Client: The target is an HTH iclR-type domain-containing protein from Streptomyces.

Target sequence: MSRAVSESGLSRHAVRTWERLAEAGAEGVEVAELTVAVGFRRSTVLGHLKGLAELGLAEDHEGVWRATGPAEGAAAREGVGASAGSVS

Starting binder: GIYEDEDGNYIATVEEKGDKLIATIYDKKKKKTVTIDMIRKLNAYLTDHPVLGYVEALIQLPDDFPDITPQIVNINIDDKNGEEYHFEFILISQ

A model of the two together, with the target as the first chain:
Amino acid sequence: MSRAVSESGLSRHAVRTWERLAEAGAEGVEVAELTVAVGFRRSTVLGHLKGLAELGLAEDHEGVWRATGPAEGAAAREGVGASAGSVS
Amino acid sequence: GIYEDEDGNYIATVEEKGDKLIATIYDKKKKKTVTIDMIRKLNAYLTDHPVLGYVEALIQLPDDFPDITPQIVNINIDDKNGEEYHFEFILISQ
């Protein structure tokens, strides 16, 4: 475990679920289809999606899920203007 | 809490102790018990079990209930040969 959290800390199963979710692109995928794609039980997929959503890696739009990445995290750095690297 | 898998082949006792999850699973047919000692990670409790392989246990977080007894525990196993086993344990006794 010398990689600290750089690898993520997500279970390999959750990473697989996210990878299949990401393959669906911006259109997303319903849970039933995702479940078939990954081969886990539906409750497992739902548990993965909940955890991924809490981490900002997935989102639900009326039953259609899609992968989200690190999005607009840089917005916190814009308030300064003068030089890069302002305090947070 | 005490759980039984969907097919009725196993009884599991699942206990959270700090950042650890301890699952004791009894195989009804073989009359043998295995204990899985897992550590909380980002999305799940995980361990690399010497016999079973890579084990993931998912517990849905409680809805701020004081008793924190989950209704379902998913246990997913990825053994060294790449074979996958997926269990859904359902609460039968608190």

Consultant: The structures here are models, and every effect on binding is predicted from them rather than measured.

Client: What does L58S/D78Q do to the starting binder?

Consultant: Predicted affinity falls. On strand 6, binder L58 rests against target T44 and H48, and the small serine loses both contacts. On strand 7, binder Q78 gains a hydrogen bond to target R12. The lost packing may outweigh that bond, though the two effects aren't separated. The starting design remains the parent.

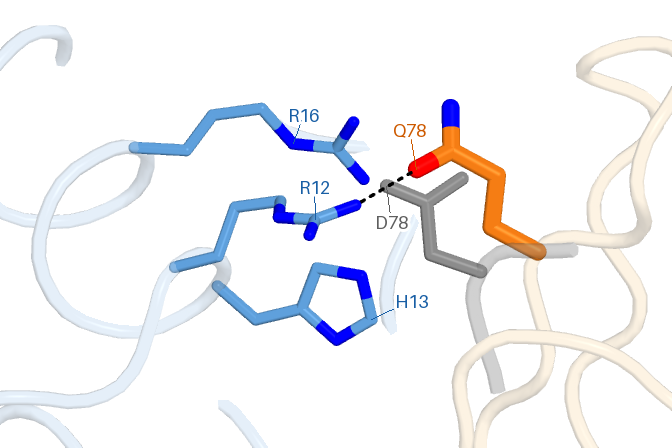
D78Q near target R12, H13 and R16, with the old side chain gray, the new one orange and target residues blue. Throughout, dashed lines are the polar contacts of just the one model drawn; the discussion ignores those that don't recur across predictions.

Client: And E56R/L61K/E84R/E88R?

Consultant: Predicted affinity falls sharply, and no reliable bound arrangement emerges. In the parent, E56 hydrogen-bonds to target S11 and H48, E84 forms a salt bridge with target R16, and E88 contacts target R41 and S43. Reversing these charges probably repels an arginine-rich surface, and the new loop lysine replaces a leucine that grazes target K50.

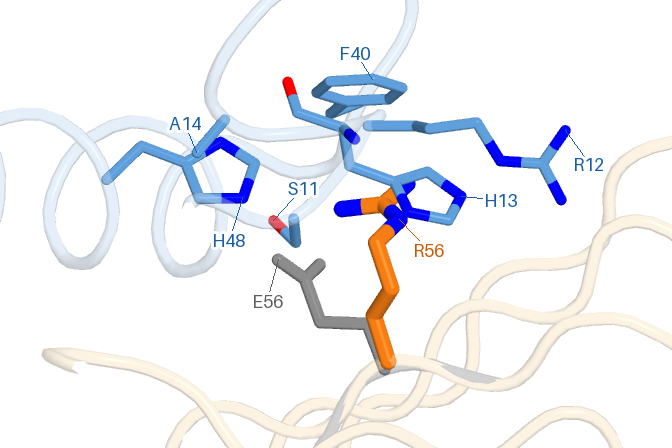
E56R overlaid on the parent's pose, near target S11, H13 and H48.

Client: What about E56T alone?

Consultant: That is enough for a large fall in predicted affinity, leaving the binder's placement uncertain. Binder E56 lies against target S11 and H13 while bonding to S11 and H48. Threonine can also hydrogen-bond, but it likely lacks the reach or charge this site needs.

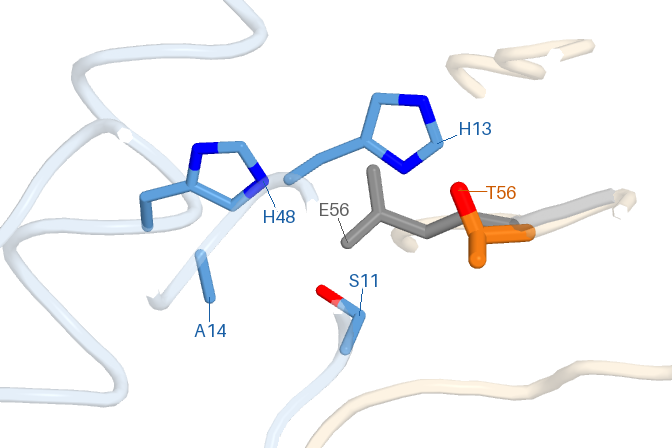
E56T overlaid on the parent's pose, near target S11, H13 and H48.

Client: How does L46R/E56R fare?

Consultant: Predicted affinity drops steeply, with no dependable model of the complex. Binder L46, on strand 5, normally touches target S11. Losing the binder's E56 could explain the result by itself, so this says little about L46R.

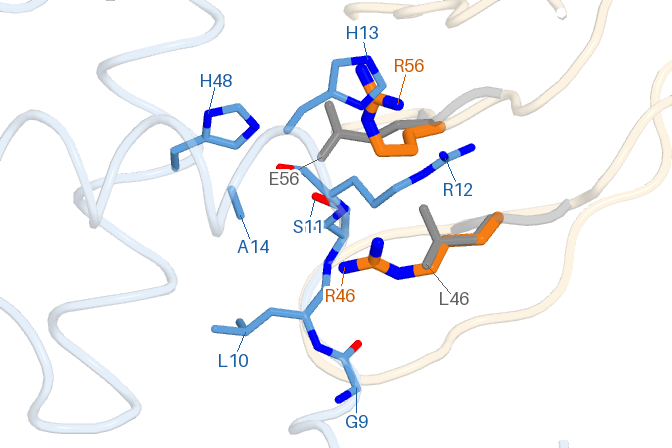
L46R/E56R overlaid on the parent's pose, near target S11, R12 and H13.

Client: What happens with Y54L/L61F?

Consultant: It lowers predicted affinity. Binder Y54, on strand 6, lies against target R12 and H13 and hydrogen-bonds to the R12 backbone. Leucine, with neither ring nor hydroxyl, keeps only the R12 packing. Binder F61 finds no lasting partner, and binder N43 loses its bonds to target S11.

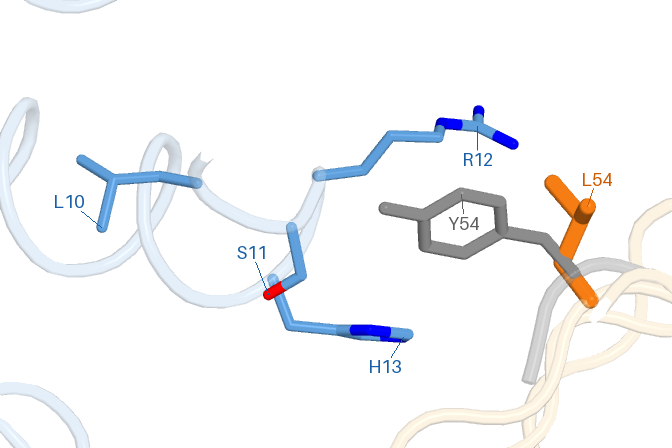
Y54L beside target S11, R12 and H13.

Client: And I77H/E84Y?

Consultant: Predicted affinity falls. On strand 8, binder position 84 trades its salt bridge with target R16 for packing against target F40, while position 77 only brushes target H13 either way. Binder D78 takes over the pairing with R16, but binder H86 loses its backbone bond to target R41. The new contacts apparently don't repay the old.

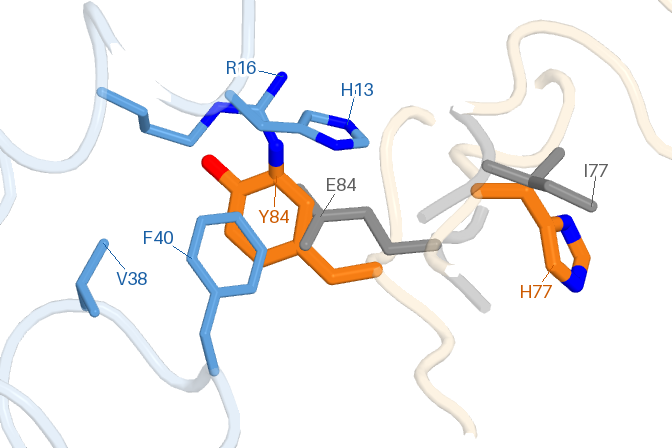
I77H/E84Y near target H13, R16 and F40.

Client: What comes of L42V/E56D/I77M/E84F?

Consultant: This variant falls below the parent in predicted affinity. The shorter binder D56 bonds to target S11 and H13 but no longer to H48, and binder F84 exchanges the salt bridge for contact with target F40. In a loop, binder V42 adds contact with target L55, while M77 stays marginal. A defined pose survives with aspartate, suggesting that negative charge at 56 matters.

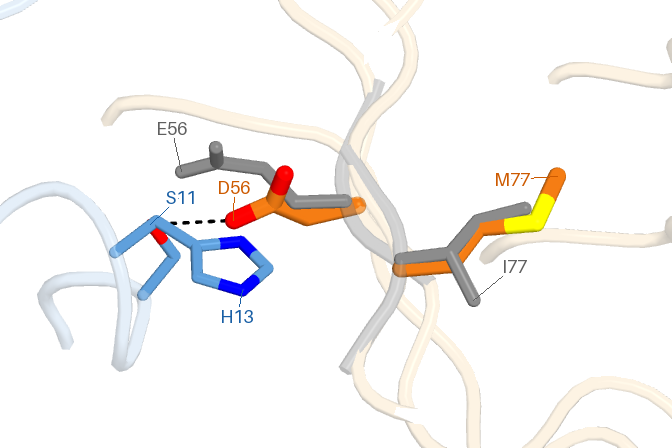
E56D/I77M near target S11 and H13, with the parent overlaid on the variant's pose.

Client: How about L42H/E88W?

Consultant: Predicted affinity falls a long way, and the binding geometry is unresolved. The parent's L42 touches target G9, and its E88 lies along target R41 and bonds to S43. Either a more polar loop residue or a bulky ring in place of the acid could be responsible.

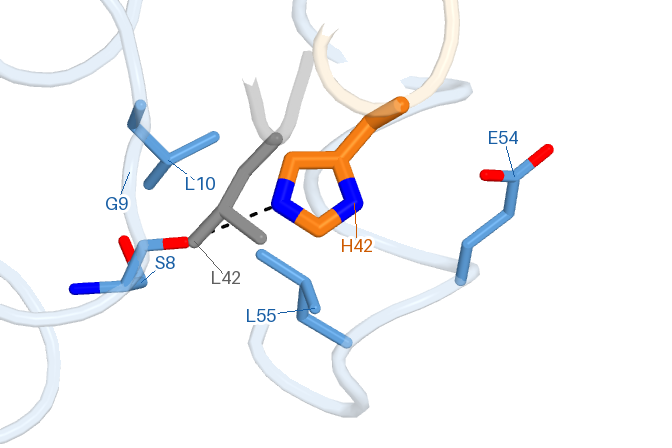
L42H near target G9, L10 and L55.

Client: What does H86R do?

Consultant: Predicted affinity rises sharply, and this variant becomes the parent. Like the histidine, binder R86 on strand 8 rests against target F40 and makes a backbone hydrogen bond with target R41. It also brings a positive charge near target R16, normally a liability. However, binder D78 gains a salt bridge with R16, so nearby acids may offset the repulsion. Binder L58 loses contact with target H48. These changes don't fully explain so large a gain.

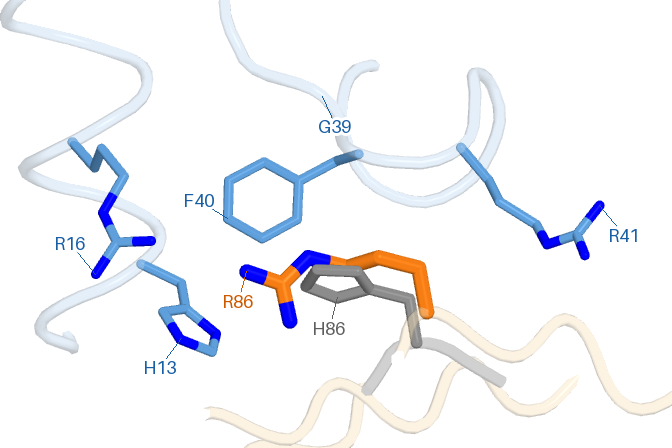
H86R beside target R16, F40 and R41.

Client: And L42F/D64E on that parent?

Consultant: Predicted affinity rises, and both mutations carry forward. In this parent, L42 touches target G9, L10 and L55, whereas F42 covers L10, G51 and L55. A flat ring plausibly suits the space that G51, having no side chain, leaves on the target helix. Binder loop position 64 has no stable contact before or after, so F42 is the likelier contributor, though it isn't isolated.

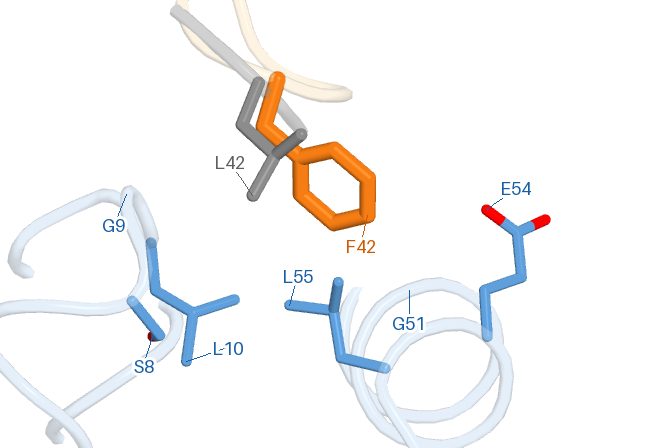
L42F near target L10, G51 and L55.

Client: What about E6W/Y54Q/L58S/R86Q?

Consultant: There is a large fall in predicted affinity, with no trustworthy pose. The replaced binder residues hold widely spread points: E6 pairs with target R41, Y54 meets target R12 and H13, L58 covers target T44 and G47, and R86 lies against target F40. Their shares of the loss can't be separated.

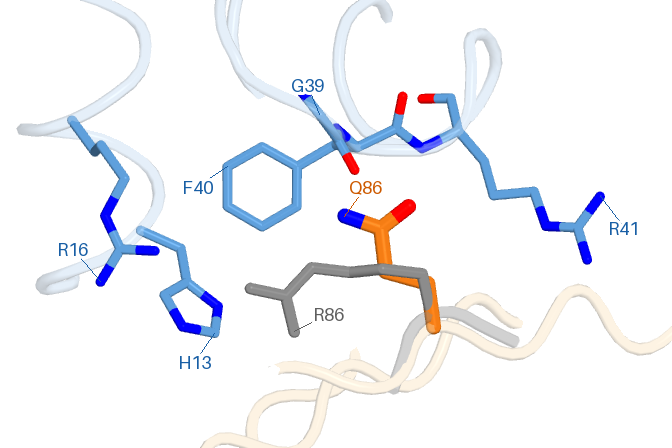
R86Q overlaid on the parent's pose, near target R16, F40 and R41.

Client: What does F42G do by itself?

Consultant: Predicted affinity falls steeply. Glycine gives up all of the ring's contacts with target L10, G51 and L55. Binder E56 also changes hydrogen-bond partners, and binder L58 leaves target G47. This single mutation supports reading F42 as a hydrophobic anchor, although glycine may also loosen the loop.

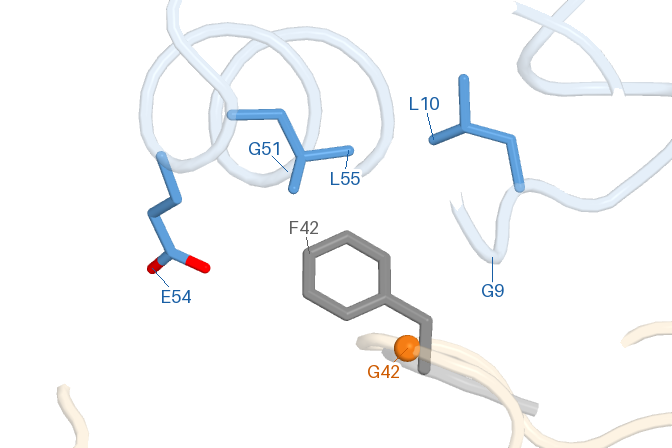
F42G near target L10, G51 and L55.

Client: And A12V/F42G/L58F/R86L?

Consultant: The variant falls far below the parent in predicted affinity. Binder G42 again loses its contacts, which could be sufficient. Binder F58 meets target G47 and H48 instead of T44 and G47, and binder V12 stays off the interface. Binder L86 keeps the packing against target F40 and the backbone bond to target R41, so those contacts don't require arginine.

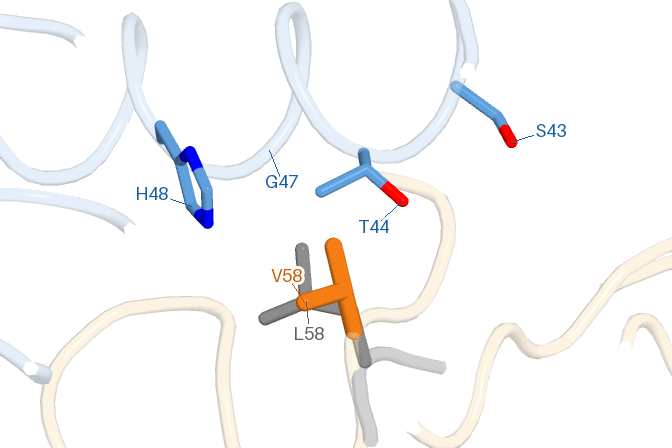
L58V near target T44, G47 and H48.

Client: How does V14L/I36L/L58V/R86G compare with the parent?

Consultant: Predicted affinity falls heavily, and the binder has no well-defined placement. Binder positions 14 and 36, on strands 2 and 4, make no regular target contact in the parent. Valine shortens the side chain covering target T44 and G47, while glycine removes the one against target F40 and may weaken strand 8.

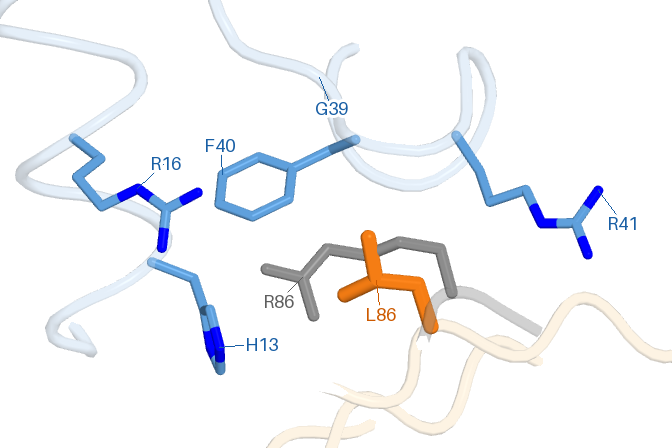
R86L beside target R16, F40 and R41.

Client: What happens with N43S/Q60V/N76V/F87N?

Consultant: Predicted affinity drops sharply, and the new contacts can't be read reliably. In the parent, N43 and Q60 bond to the target backbone at G47 and S43, and N76 touches target F40. Binder F87 scarcely meets the target, so its replacement might act through the binder's fold. No single cause stands out.

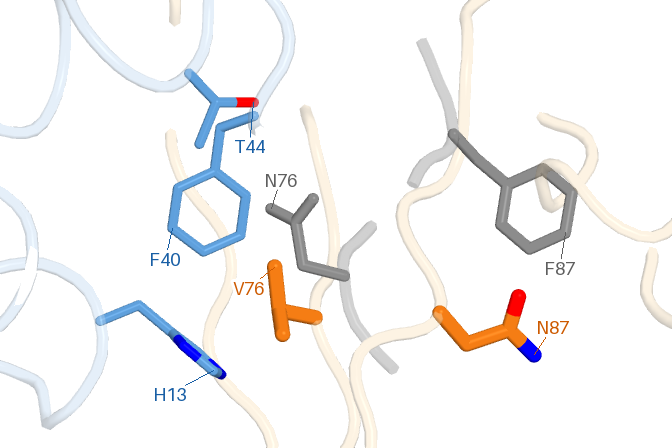
N76V/F87N near target H13, F40 and T44.

Client: And N43D/E88Q?

Consultant: A large fall in predicted affinity follows, without a settled pose. Both mutations preserve shape but alter charge. Aspartate can't donate the side-chain hydrogen bond that binder N43 can offer the backbone of target G47, and glutamine at 88 removes a negative charge beside target R41. Either could matter.

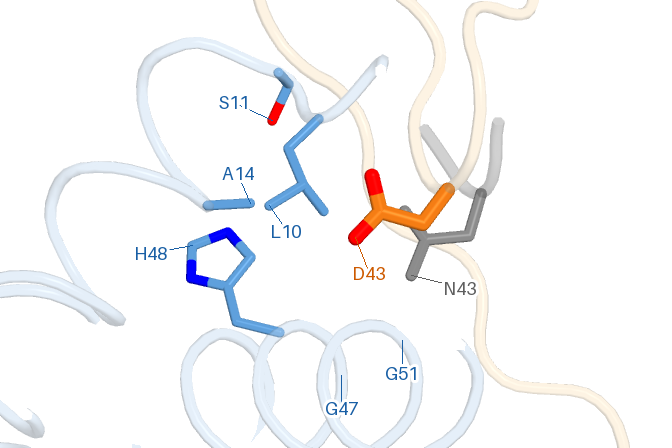
N43D overlaid on the parent's pose, near target G47, H48 and G51.

Client: What about N43L/L46V/E56R/E84D?

Consultant: Predicted affinity falls steeply, and the docking is uncertain. The parent's E56 bonds to target S11 and the backbone of R12 and H13, an acceptor role that arginine can't fill. That fits the other variants lacking an acid there, though altering the binder's contacts with target G47 and R16 may add to the loss.

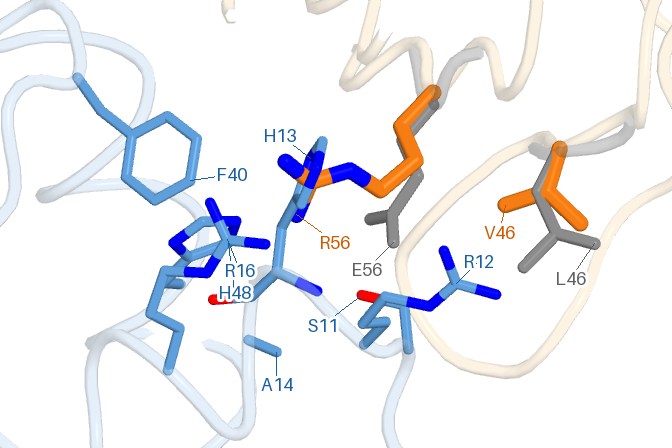
L46V/E56R overlaid on the parent's pose, near target S11, R12 and H13.

Client: How does I72A/E88D fare?

Consultant: Predicted affinity is essentially unchanged, so the parent stays. Binder D88 still lies against target R41, adding a salt bridge to it and a hydrogen bond to target S43. Binder A72 loses only a glancing contact. Elsewhere, binder N43 and N74 lose bonds to target G47 and T44, so gains and losses may cancel.

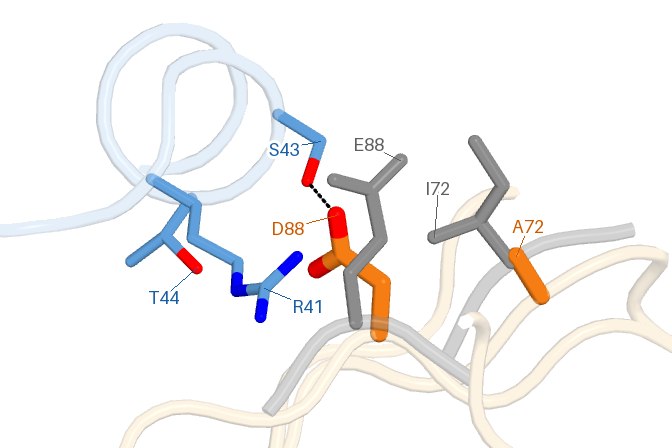
I72A/E88D near target R41, S43 and T44.

Client: And K41R/I59V/Q60L/P70G?

Consultant: Predicted affinity rises, and all four mutations are kept. On strand 6, binder L60 packs against target S43, where glutamine bonds to the backbone. The binder's own R41 touches target G9 just as lysine does, and binder positions 59 and 70 make no stable contact. In the nearby binder loop, E64 now meets target K50, and F65 meets target L46 and G47. That loop may be settling closer, but no one mutation can take the credit.

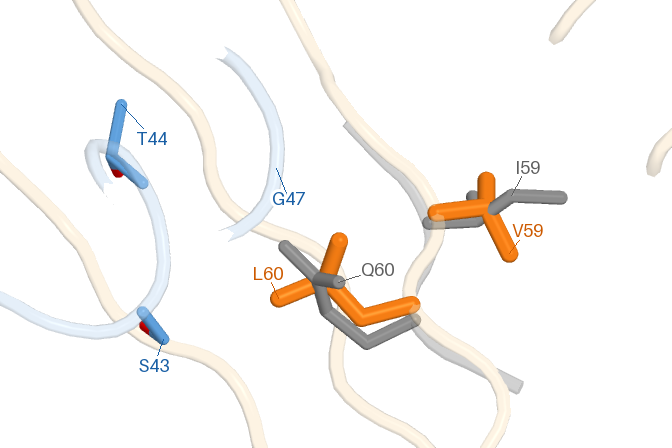
I59V/Q60L near target S43, T44 and G47.

Client: Which design is best overall?

Consultant: The one carrying K41R/L42F/I59V/Q60L/D64E/P70G/H86R. Its predicted affinity is far above the starting binder's, and its interface is modeled with confidence.

Its sequence: GIYEDEDGNYIATVEEKGDKLIATIYDKKKKKTVTIDMIRRFNAYLTDHPVLGYVEALVLLPDEFPDITGQIVNINIDDKNGEEYRFEFILISQ

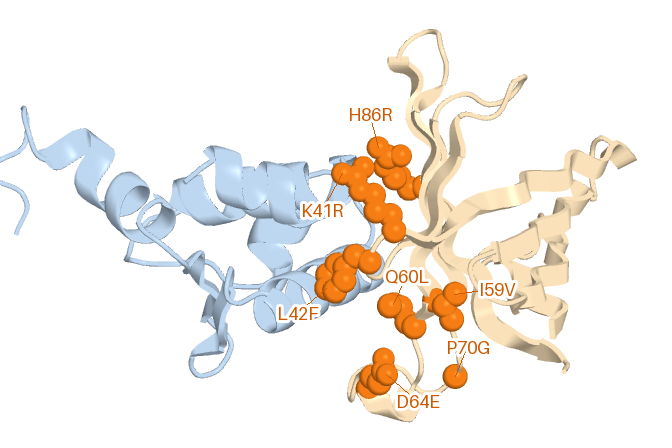
The whole final complex, with the target pale blue, the binder pale orange and side chains that differ from the start as orange spheres.

Client: So what does this target want from a binder?

Consultant: The predictions favor a polar, acid-rich sheet flanked by hydrophobic contacts. The clearest preferences come from single mutations: glutamate at binder position 56 for target S11, R12 and H13; a large hydrophobic side chain such as phenylalanine at 42 for target L10, G51 and L55; and arginine over histidine at 86, against target F40.

With less certainty, they favor acids at binder positions 78 and 84 for target R16, and at 6 and 88 for target R41, with aspartate apparently tolerated at 88. Binder Y54 supplies a ring against target R12 and H13, and binder N74 and N76 supply hydrogen bonds around target S43 and T44. Binder L58, L60 and F65 give nonpolar cover to the target helix from S43 to K50.

The changes to avoid, on these predictions, are removing the acid at 56, stripping the side chain from 42, and combinations that replace the acids facing the target's arginines with neutral or positive residues, or that shrink binder Y54 or L58.